# Side-chain replacements in a minibinder against RuvC

The target was the crossover junction endodeoxyribonuclease RuvC from the Patescibacteria group.

Target sequence: MRVLGVDPGFDRLGLAVVEGNPSKPTLVWSACVTPAKGSPEVRLAAVSAAVARAIKTYTPEVLAIEKLFFSTNRKTALKVGEARGAVLATAGAHELAVAEYSPQEVKLAVTGHGAADKTAIARMLPRLLTLPPKKRRDDELDAIAIALAGLSTPPR

Starting minibinder sequence: QTIEEQKIDVQKMKDKVEAQRQKVEAAKAAGDTELALDHADKLNDNIDDLNADILYLEELIELEAAQ

Folding the sequences together gives this model.
């Protein structure tokens, strides 16, 4: 099974493709994409294009994304919602199934504990995927974790 | 990327975190709650990147020690 994980962060888009099964996952590809600065429509178009390229290049079976939750900063929540909408629309345009996971579900999939902190998640990823040392931004690491959640708990 | 180059990148990110923390404090002192929240979100992003940079430095050091 091959899963595309997406982390639609405020200024950066995390993307990761994992394949295999929950016992032996493999990282196929990951990236952190910084959308071009500019108007919302230019930025959102860049998000859609990056997702579309990943779908076409890696042919995943499902797109995994985190559920949207309320934030204390409403401005950030709205911006994430916009990026998330672009991702979902792109998946729909490619007839790609979407699975949504809570932050707790992602933490559980990676560490076995739904209350794990972000540092524990980041340290576990190289062990689960046997990753070589590489400089990765947090959004890329988050996308890998989300993709693993999709691999561990695929949609019905 | 060498260990020394990554140490420099970690320091640059530490400096960025400090500068962003000062922006949060200034916005709070000015009573601009919306700006303070915006700066705090960016501060958290910078801290996450700093932690990722530190993790990568640790990996480079471990790789060199294994050779």
């Amino acid at each position: 099974m091959r899963v595309l994980g997406v982390d639609p962060g405020f200024d950066r888009l995390g993307l990761a493709v994992v394949e295999g099964n929950p016992s032996k996952p493999t990282l196929v590809w990951s990236a952190c994409v910084t959308p071009a600065k500019g108007s919302p429509e230019v930025r959102l178009a860049a998000v859609s294009a990056a997702v579309a390229r990943a779908i076409k290049t890696y042919t995943p079976e499902v797109l995994a994304i985190e559920k949207l939750f309320f934030s204390t900063n409403r401005k950030t929540a709205l911006k994430v919602g916009e990026a998330r909408g672009a991702v979902l629309a792109t998946a729909g345009a490619h007839e790609l199934a979407v699975a949504e996971y809570s932050p707790q579900e992602v933490k559980l999939a990676v560490t076995g504990h739904g209350a794990a902190d972000k540092t524990a998640i980041a340290r576990m990823l190289p062990r689960l995927l046997t990753l070589p040392p590489k400089k990765r931004r947090d959004d890329e690491l988050d996308a890998i974790a989300i993709a693993l959640a999709g691999l561990s708990t695929p949609p019905r | 990327q060498t260990i020394e180059e990554q140490k420099i990148d970690v320091q640059k990110m530490k400096d960025k975190v400090e500068a962003q923390r000062q922006k949060v404090e200034a916005a709070k002192a000015a009573g601009d709650t919306e700006l303070a929240l915006d700066h705090a979100d960016k501060l958290n992003d910078n801290i996450d990147d700093l932690n990722a940079d530190i993790l990568y430095l640790e990996e480079l050091i471990e790789l060199e020690a294994a050779q």

All structures and binding outcomes described here were predicted by computation, and none was measured in an assay.

## D41Y+D49N

For D41Y+D49N, the model expected binding to fall below that of the starting design, which served as the template (the best design so far). Both replacements removed a negative charge from binder helix 2. Neither design could be placed reliably on the target, so contacts offered no explanation, and the mutant was dropped.

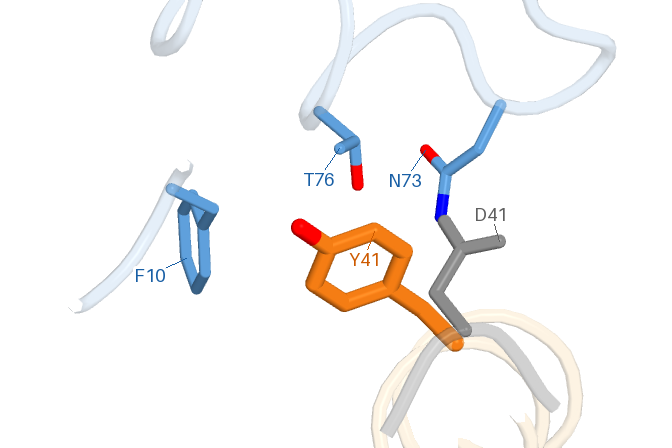
D41Y is shown with target Phe10, Asn73 and Thr76, with the old side chain in gray, the new one in orange and target residues in blue. These views use one predicted model apiece and draw its polar contacts as dashes; a bond that most other predictions lack is treated as absent in the text.

## L63E

Relative to the template, L63E was predicted to disfavor complex formation. It exchanged a hydrophobic side chain near the end of binder helix 2 for an acidic one. The binding mode remained undefined, and Leu63 was kept.

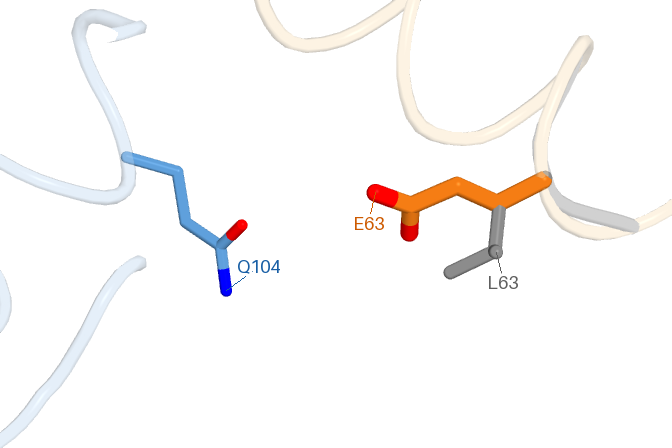
L63E is shown with target Gln104, with the old binder superposed on the new pose.

## Q6W

The modelled interface of Q6W was likely worse than that of the template. A large aromatic ring replaced an amide on binder helix 1, but neither residue could be assigned dependable contacts. The template was unchanged.

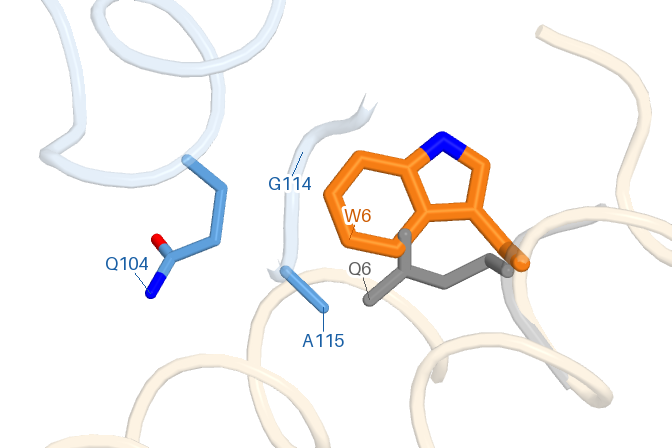
Q6W is shown with target Gln104, Gly114 and Ala115, with the old binder superposed on the new pose.

## D49E

The complex bearing D49E was predicted to be looser than that of the template. The replacement preserved the charge on binder helix 2 and lengthened the side chain by one methylene. With the binder's placement still uncertain, the cause was unclear, and Asp49 stayed.

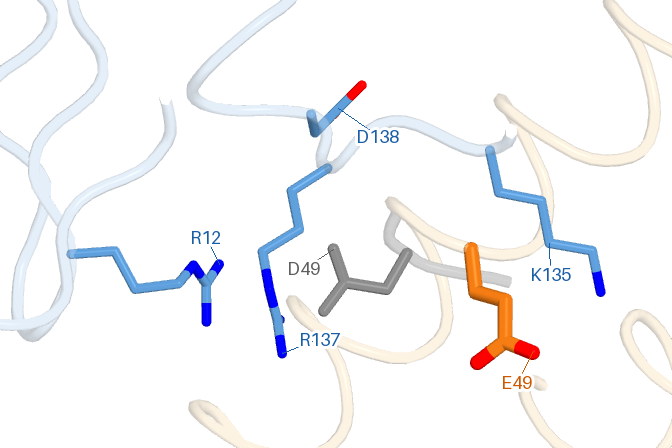
D49E is shown with target Arg12, Lys135, Arg137 and Asp138.

## D48S+E58Y+E59D

With D48S+E58Y+E59D, the binder was expected to bind less well than the template. Binder helix 2 lost two carboxylates, and a third acidic side chain was shortened. No trustworthy arrangement of the complex emerged, and none of the replacements was retained.

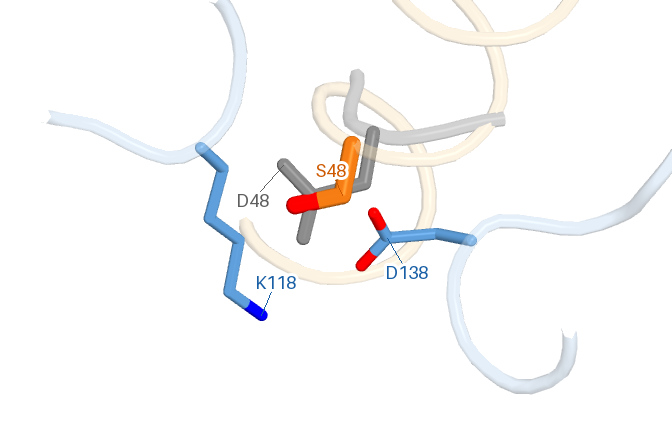
D48S is shown with target Lys118 and Asp138.

## E59M

E59M was predicted to favor complex formation, and this mutant became the template. For the first time the binder adopted a well-defined position, with its Met59 resting against target Leu131 and Pro133. These nonpolar loop residues probably suited an uncharged side chain better than glutamate, whose carboxylate is costly to remove from water.

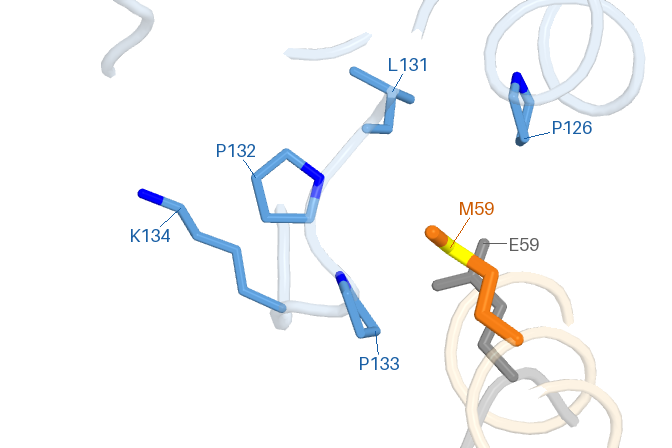
E59M is shown with target Pro126, Leu131, Pro132, Pro133 and Lys134.

## A52E

For A52E, the model expected binding to fall sharply. In the template, binder Ala52 only grazed target Arg136, Arg137, Asp138 and Leu141, and with glutamate there the defined binding mode was lost. Despite the nearby arginines, the site may have lacked room for a longer side chain, or target Asp138 may have repelled it. Ala52 was kept.

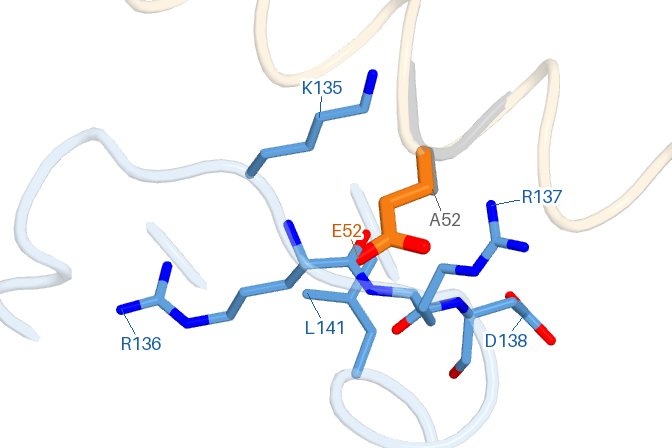
A52E is shown with target Arg136, Arg137, Asp138 and Leu141, with the mutant superposed on the earlier pose.

## L55F+E58W

Relative to the template, L55F+E58W appeared in the model to disfavor complex formation. Binder Leu55 had packed against target Ala122, Arg123 and Leu141, while binder Glu58 formed a salt bridge with the same arginine. The mutant could not be positioned reliably and was discarded. Loss of the salt bridge may have contributed, although the two effects were not separated here.

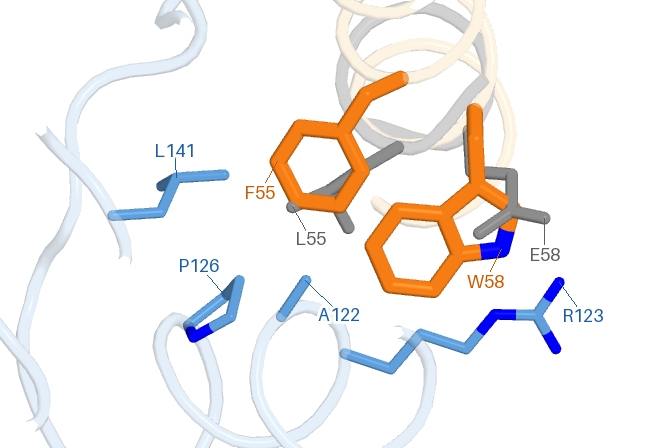
L55F+E58W is shown with target Ala122, Arg123, Pro126 and Leu141.

## A52S+M59Q

The computed interface of A52S+M59Q was much worse than that of the template. Serine added a hydroxyl where binder Ala52 had approached target Arg136 to Asp138, and glutamine put an amide where binder Met59 had met target Leu131 and Pro133. The binder's placement became uncertain, so neither replacement could be singled out. The template stood.

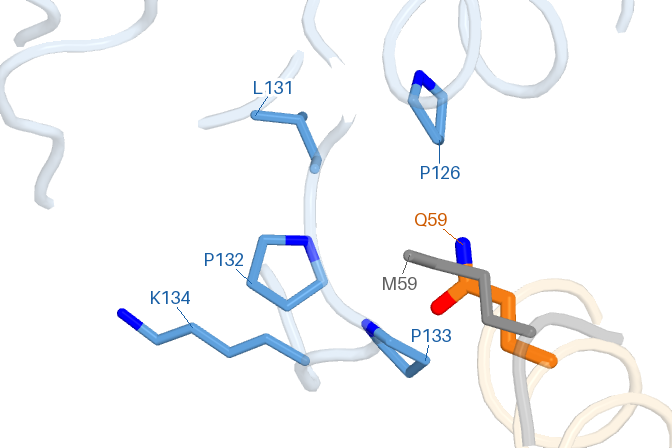
M59Q is shown with target Pro126 and Leu131 to Lys134.

## L55F

The complex bearing L55F alone was predicted to be far looser than that of the template. The packing of binder Leu55 against target Ala122, Arg123 and Leu141 gave way to an undefined binding mode. Both side chains are hydrophobic, and the contacts did not explain so large a loss in this template. The mutant was not carried forward.

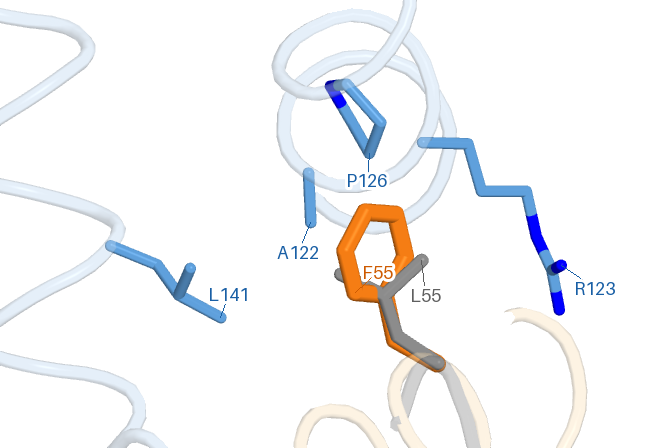
L55F is shown with target Ala122, Arg123, Pro126 and Leu141, with the mutant superposed on the earlier pose.

## D48N+N51S

With D48N+N51S, the binder was expected to bind about as well as the template. Binder Asn48 lay against target Lys118 and Asp138 as the aspartate had, but lacked both the salt bridge to the lysine and the repulsion from Asp138. These effects may have cancelled. Binder Ser51, like Asn51, only brushed target Thr119. The template was retained.

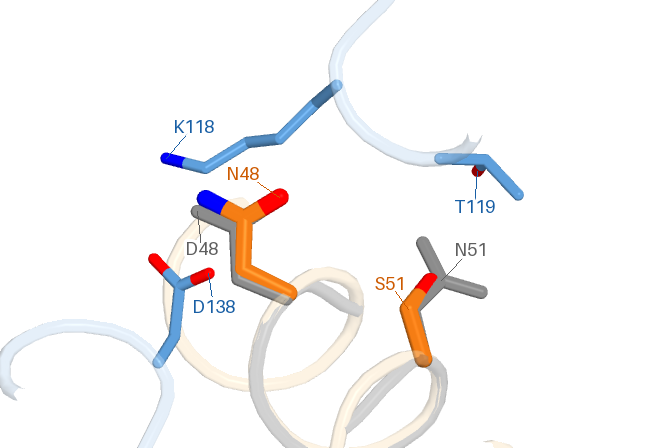
D48N+N51S is shown with target Lys118, Thr119 and Asp138.

## D49W

D49W was predicted to strongly disfavor complex formation. Although close to the like charge of target Asp139, binder Asp49 had formed salt bridges with target Arg12 and Arg137 and a hydrogen bond to the backbone of target Asp138. Tryptophan left the binder without a settled position, suggesting that this polar site preferred a compact carboxylate. Asp49 was kept.

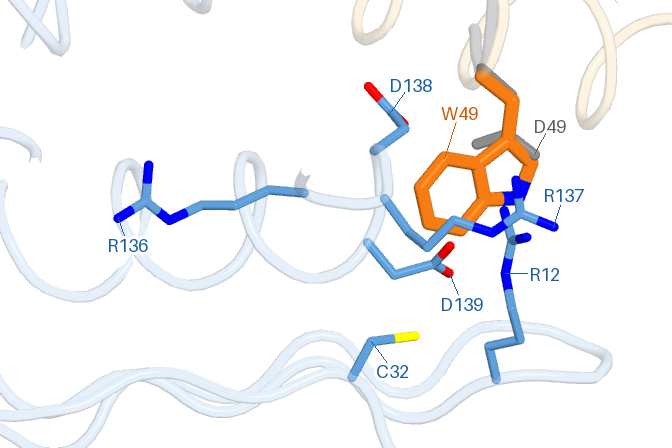
D49W is shown with target Arg12, Arg137, Asp138 and Asp139, with the mutant superposed on the earlier pose.

## D48Y+D49Q

For D48Y+D49Q, the model expected binding to fall. The binder shifted on the target, and its Tyr48 spread over target Lys118, Thr119, Ile121, Ala122, Asp138, Leu141 and Asp142, hydrogen bonding to the last. Binder Gln49 bonded to the backbone of target Arg136 and Asp138 and leaned on Arg137, but the salt bridges of both replaced aspartates were gone.

Elsewhere, binder Gln6 gained a hydrogen bond to target Lys135, and binder Ile47 and Asn51 engaged target Thr119. Binder Leu37 and Asp38 lost their hold on target Asn73, and Asp38 also lost its salt bridge to target Lys75. The new contacts apparently did not repay these losses, and the mutant was dropped.

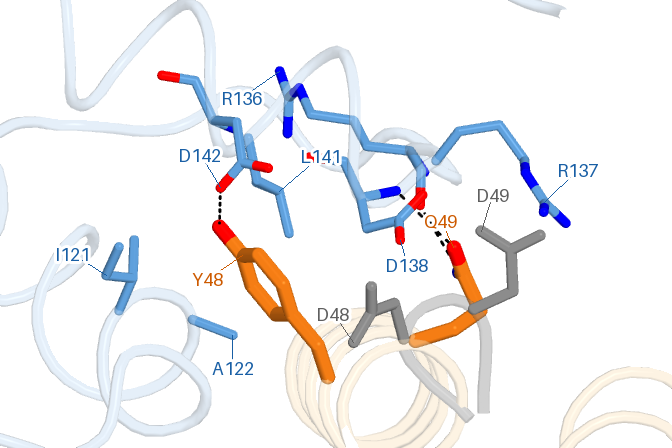
D48Y+D49Q is shown with target Ile121, Ala122, Arg136 to Asp138, Leu141 and Asp142.

## D41H+A52V+D53P

Relative to the template, D41H+A52V+D53P was computed to disfavor complex formation by a wide margin. Binder Asp41 had hydrogen bonded to target Asn73 and Thr76, while binder Ala52 and Asp53 lightly contacted the target loop spanning Lys135 to Asp138. The mutant had no dependable placement and was discarded. Lost hydrogen bonds, crowding by valine and disruption of helix 2 by proline were all plausible causes.

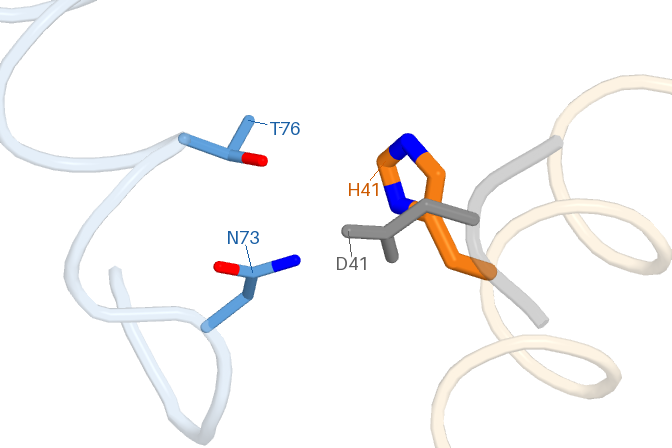
D41H is shown with target Asn73 and Thr76.

## E34W

The modelled interface of E34W was about equal to that of the template. Binder Glu34 had skimmed target Lys75, and Trp34 made similarly faint contact with target Thr72, consistent with a peripheral position. Binder Leu37, Asp38 and Asp49 lost interactions with target Asn73, Lys75 and Arg137, respectively, and the contacts did not reveal why this cost so little. The template was unchanged.

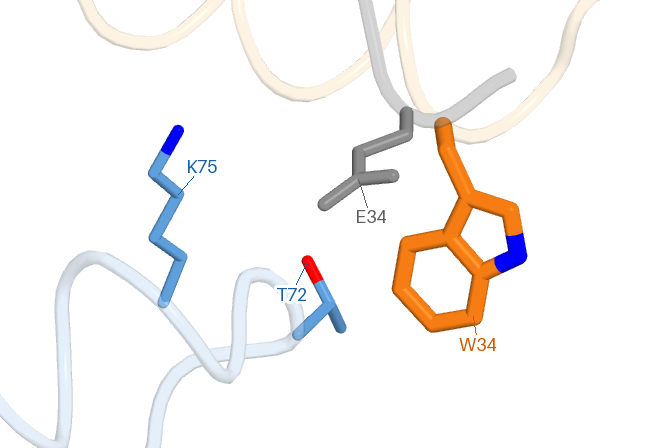
E34W is shown with target Thr72 and Lys75.

## A52S+E58W+M59Q

The complex bearing A52S+E58W+M59Q was predicted to be much looser than that of the template. This mutant repeated an earlier unfavorable pair and also removed the carboxylate through which binder Glu58 paired with target Arg123. The binding mode was again unresolved, leaving the individual contributions unknown, and nothing was carried forward.

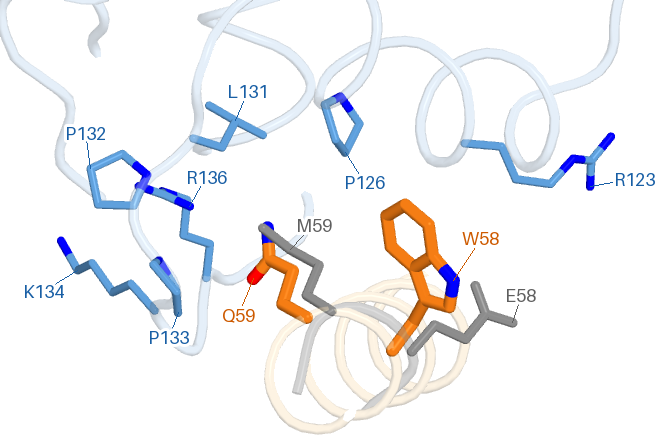
E58W and M59Q are shown with target Arg123, Pro126, Leu131 and Pro133.

## D45R+D48N+M59Q

With D45R+D48N+M59Q, the binder was expected to bind better, and this mutant became the template. Binder Asp45 had no consistent partner, whereas Arg45 formed a salt bridge with target Asp11 and lay against target Arg12 despite their like charges. Binder Asn48 stayed against target Lys118 and Asp138. Binder Gln59 kept contact with target Pro133 and added a hydrogen bond to the backbone of target Leu131.

The gain could not be assigned to one replacement. However, because Gln59 was tolerated here, A52S became the likelier cause of the losses in both mutants that combined it with M59Q.

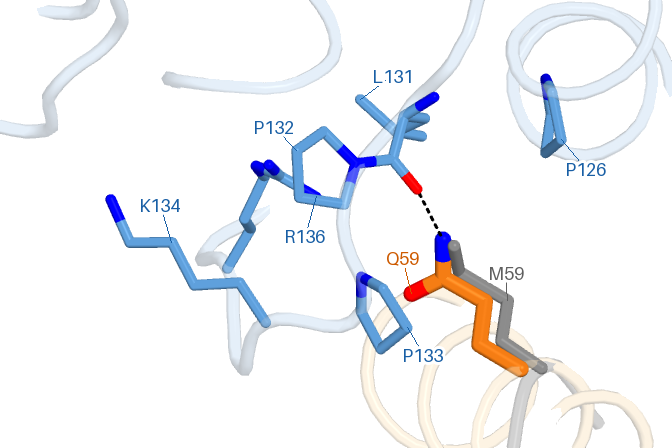
M59Q is shown with target Pro126, Leu131 to Lys134 and Arg136.

## R45L

R45L was predicted to disfavor complex formation. Binder Leu45 had no persistent contact with the target, forfeiting both the salt bridge to Asp11 and the packing against Arg12. This single replacement suggested that the reach and positive charge of arginine were useful here, and Arg45 was kept.

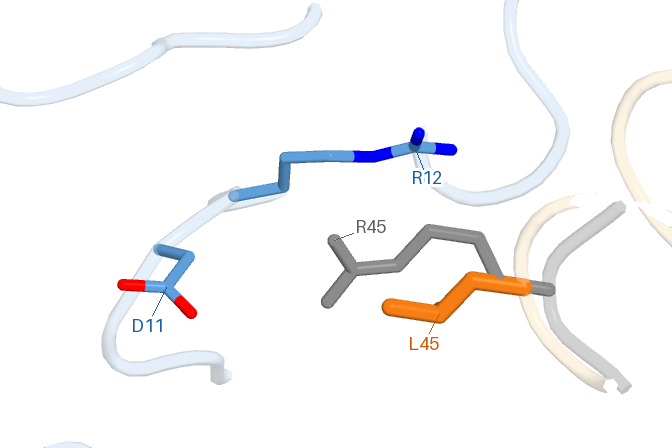
R45L is shown with target Asp11 and Arg12.

## L55F+L63Y

For L55F+L63Y, the model expected binding to rise, and both replacements were adopted. Binder Leu55 had contacted target Ala122 and Leu141 in this template, and Phe55 extended that packing to target Arg123, Pro126 and Leu131. Binder Tyr63 settled against target Pro133, which Leu63 had scarcely reached. Binder Asp49 lost its hydrogen bond to the backbone of target Asp138.

Aromatic rings pack well against proline and aliphatic side chains, which may explain the gain. L55F alone had been strongly unfavorable in the previous template, so its effect probably depended on Tyr63, on the intervening replacements, or on both.

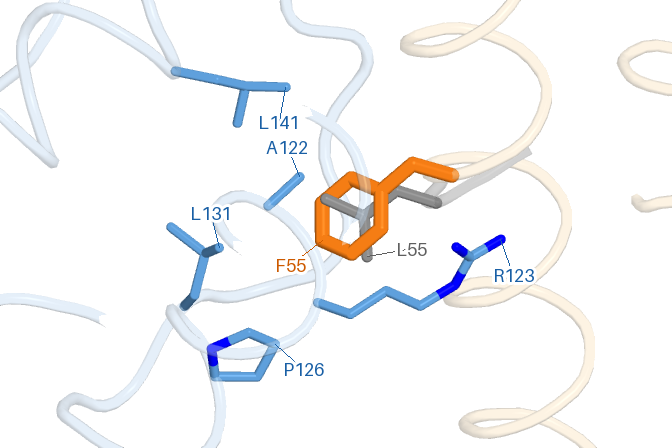
L55F is shown with target Ala122, Arg123, Pro126, Leu131 and Leu141.

## D45R+D48N+L55F+E59Q+L63Y

The best design overall carried these five replacements relative to the start. It was predicted to bind far better than the starting design, and its interface was modelled with confidence.

Final sequence: QTIEEQKIDVQKMKDKVEAQRQKVEAAKAAGDTELALDHADKLNRNINDLNADIFYLEQLIEYEAAQ

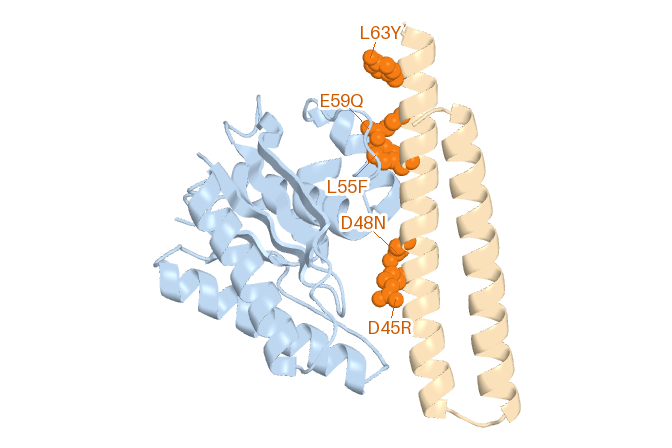
The final complex is shown with the target in pale blue, the binder in pale orange and the side chains that differ from the start as orange spheres.

The predictions favored a binder that met RuvC mainly through helix 2, with aromatic and uncharged side chains toward its C-terminal end. Binder Phe55 covered the largely nonpolar patch around target Ala122, Pro126, Leu131 and Leu141, while binder Tyr56, Gln59 and Tyr63 gathered around target Pro133. Binder position 59 accommodated methionine or glutamine, whereas phenylalanine at 55 was favored only in the final combination.

Elsewhere, the predictions favored complementary charges and hydrogen bonds. Binder Arg45 paired with target Asp11, and binder Asp38, Asp49 and Glu58 paired with target Lys75, Arg12 and Arg123, respectively. Binder Asp53 and, from helix 1, Asp9 both engaged target Lys135. Binder Asp41 hydrogen bonded to target Asn73 and Thr76, beside the packing of binder Leu37. Binder position 48, lying between opposite target charges, accepted aspartate or asparagine.

On the binder, the predictions argued against glutamate at 59, leucine in place of Arg45, enlarging Ala52 and replacing Asp49. They also gave no support to adding bulk for its own sake, since no mutant containing a new tryptophan improved on its template.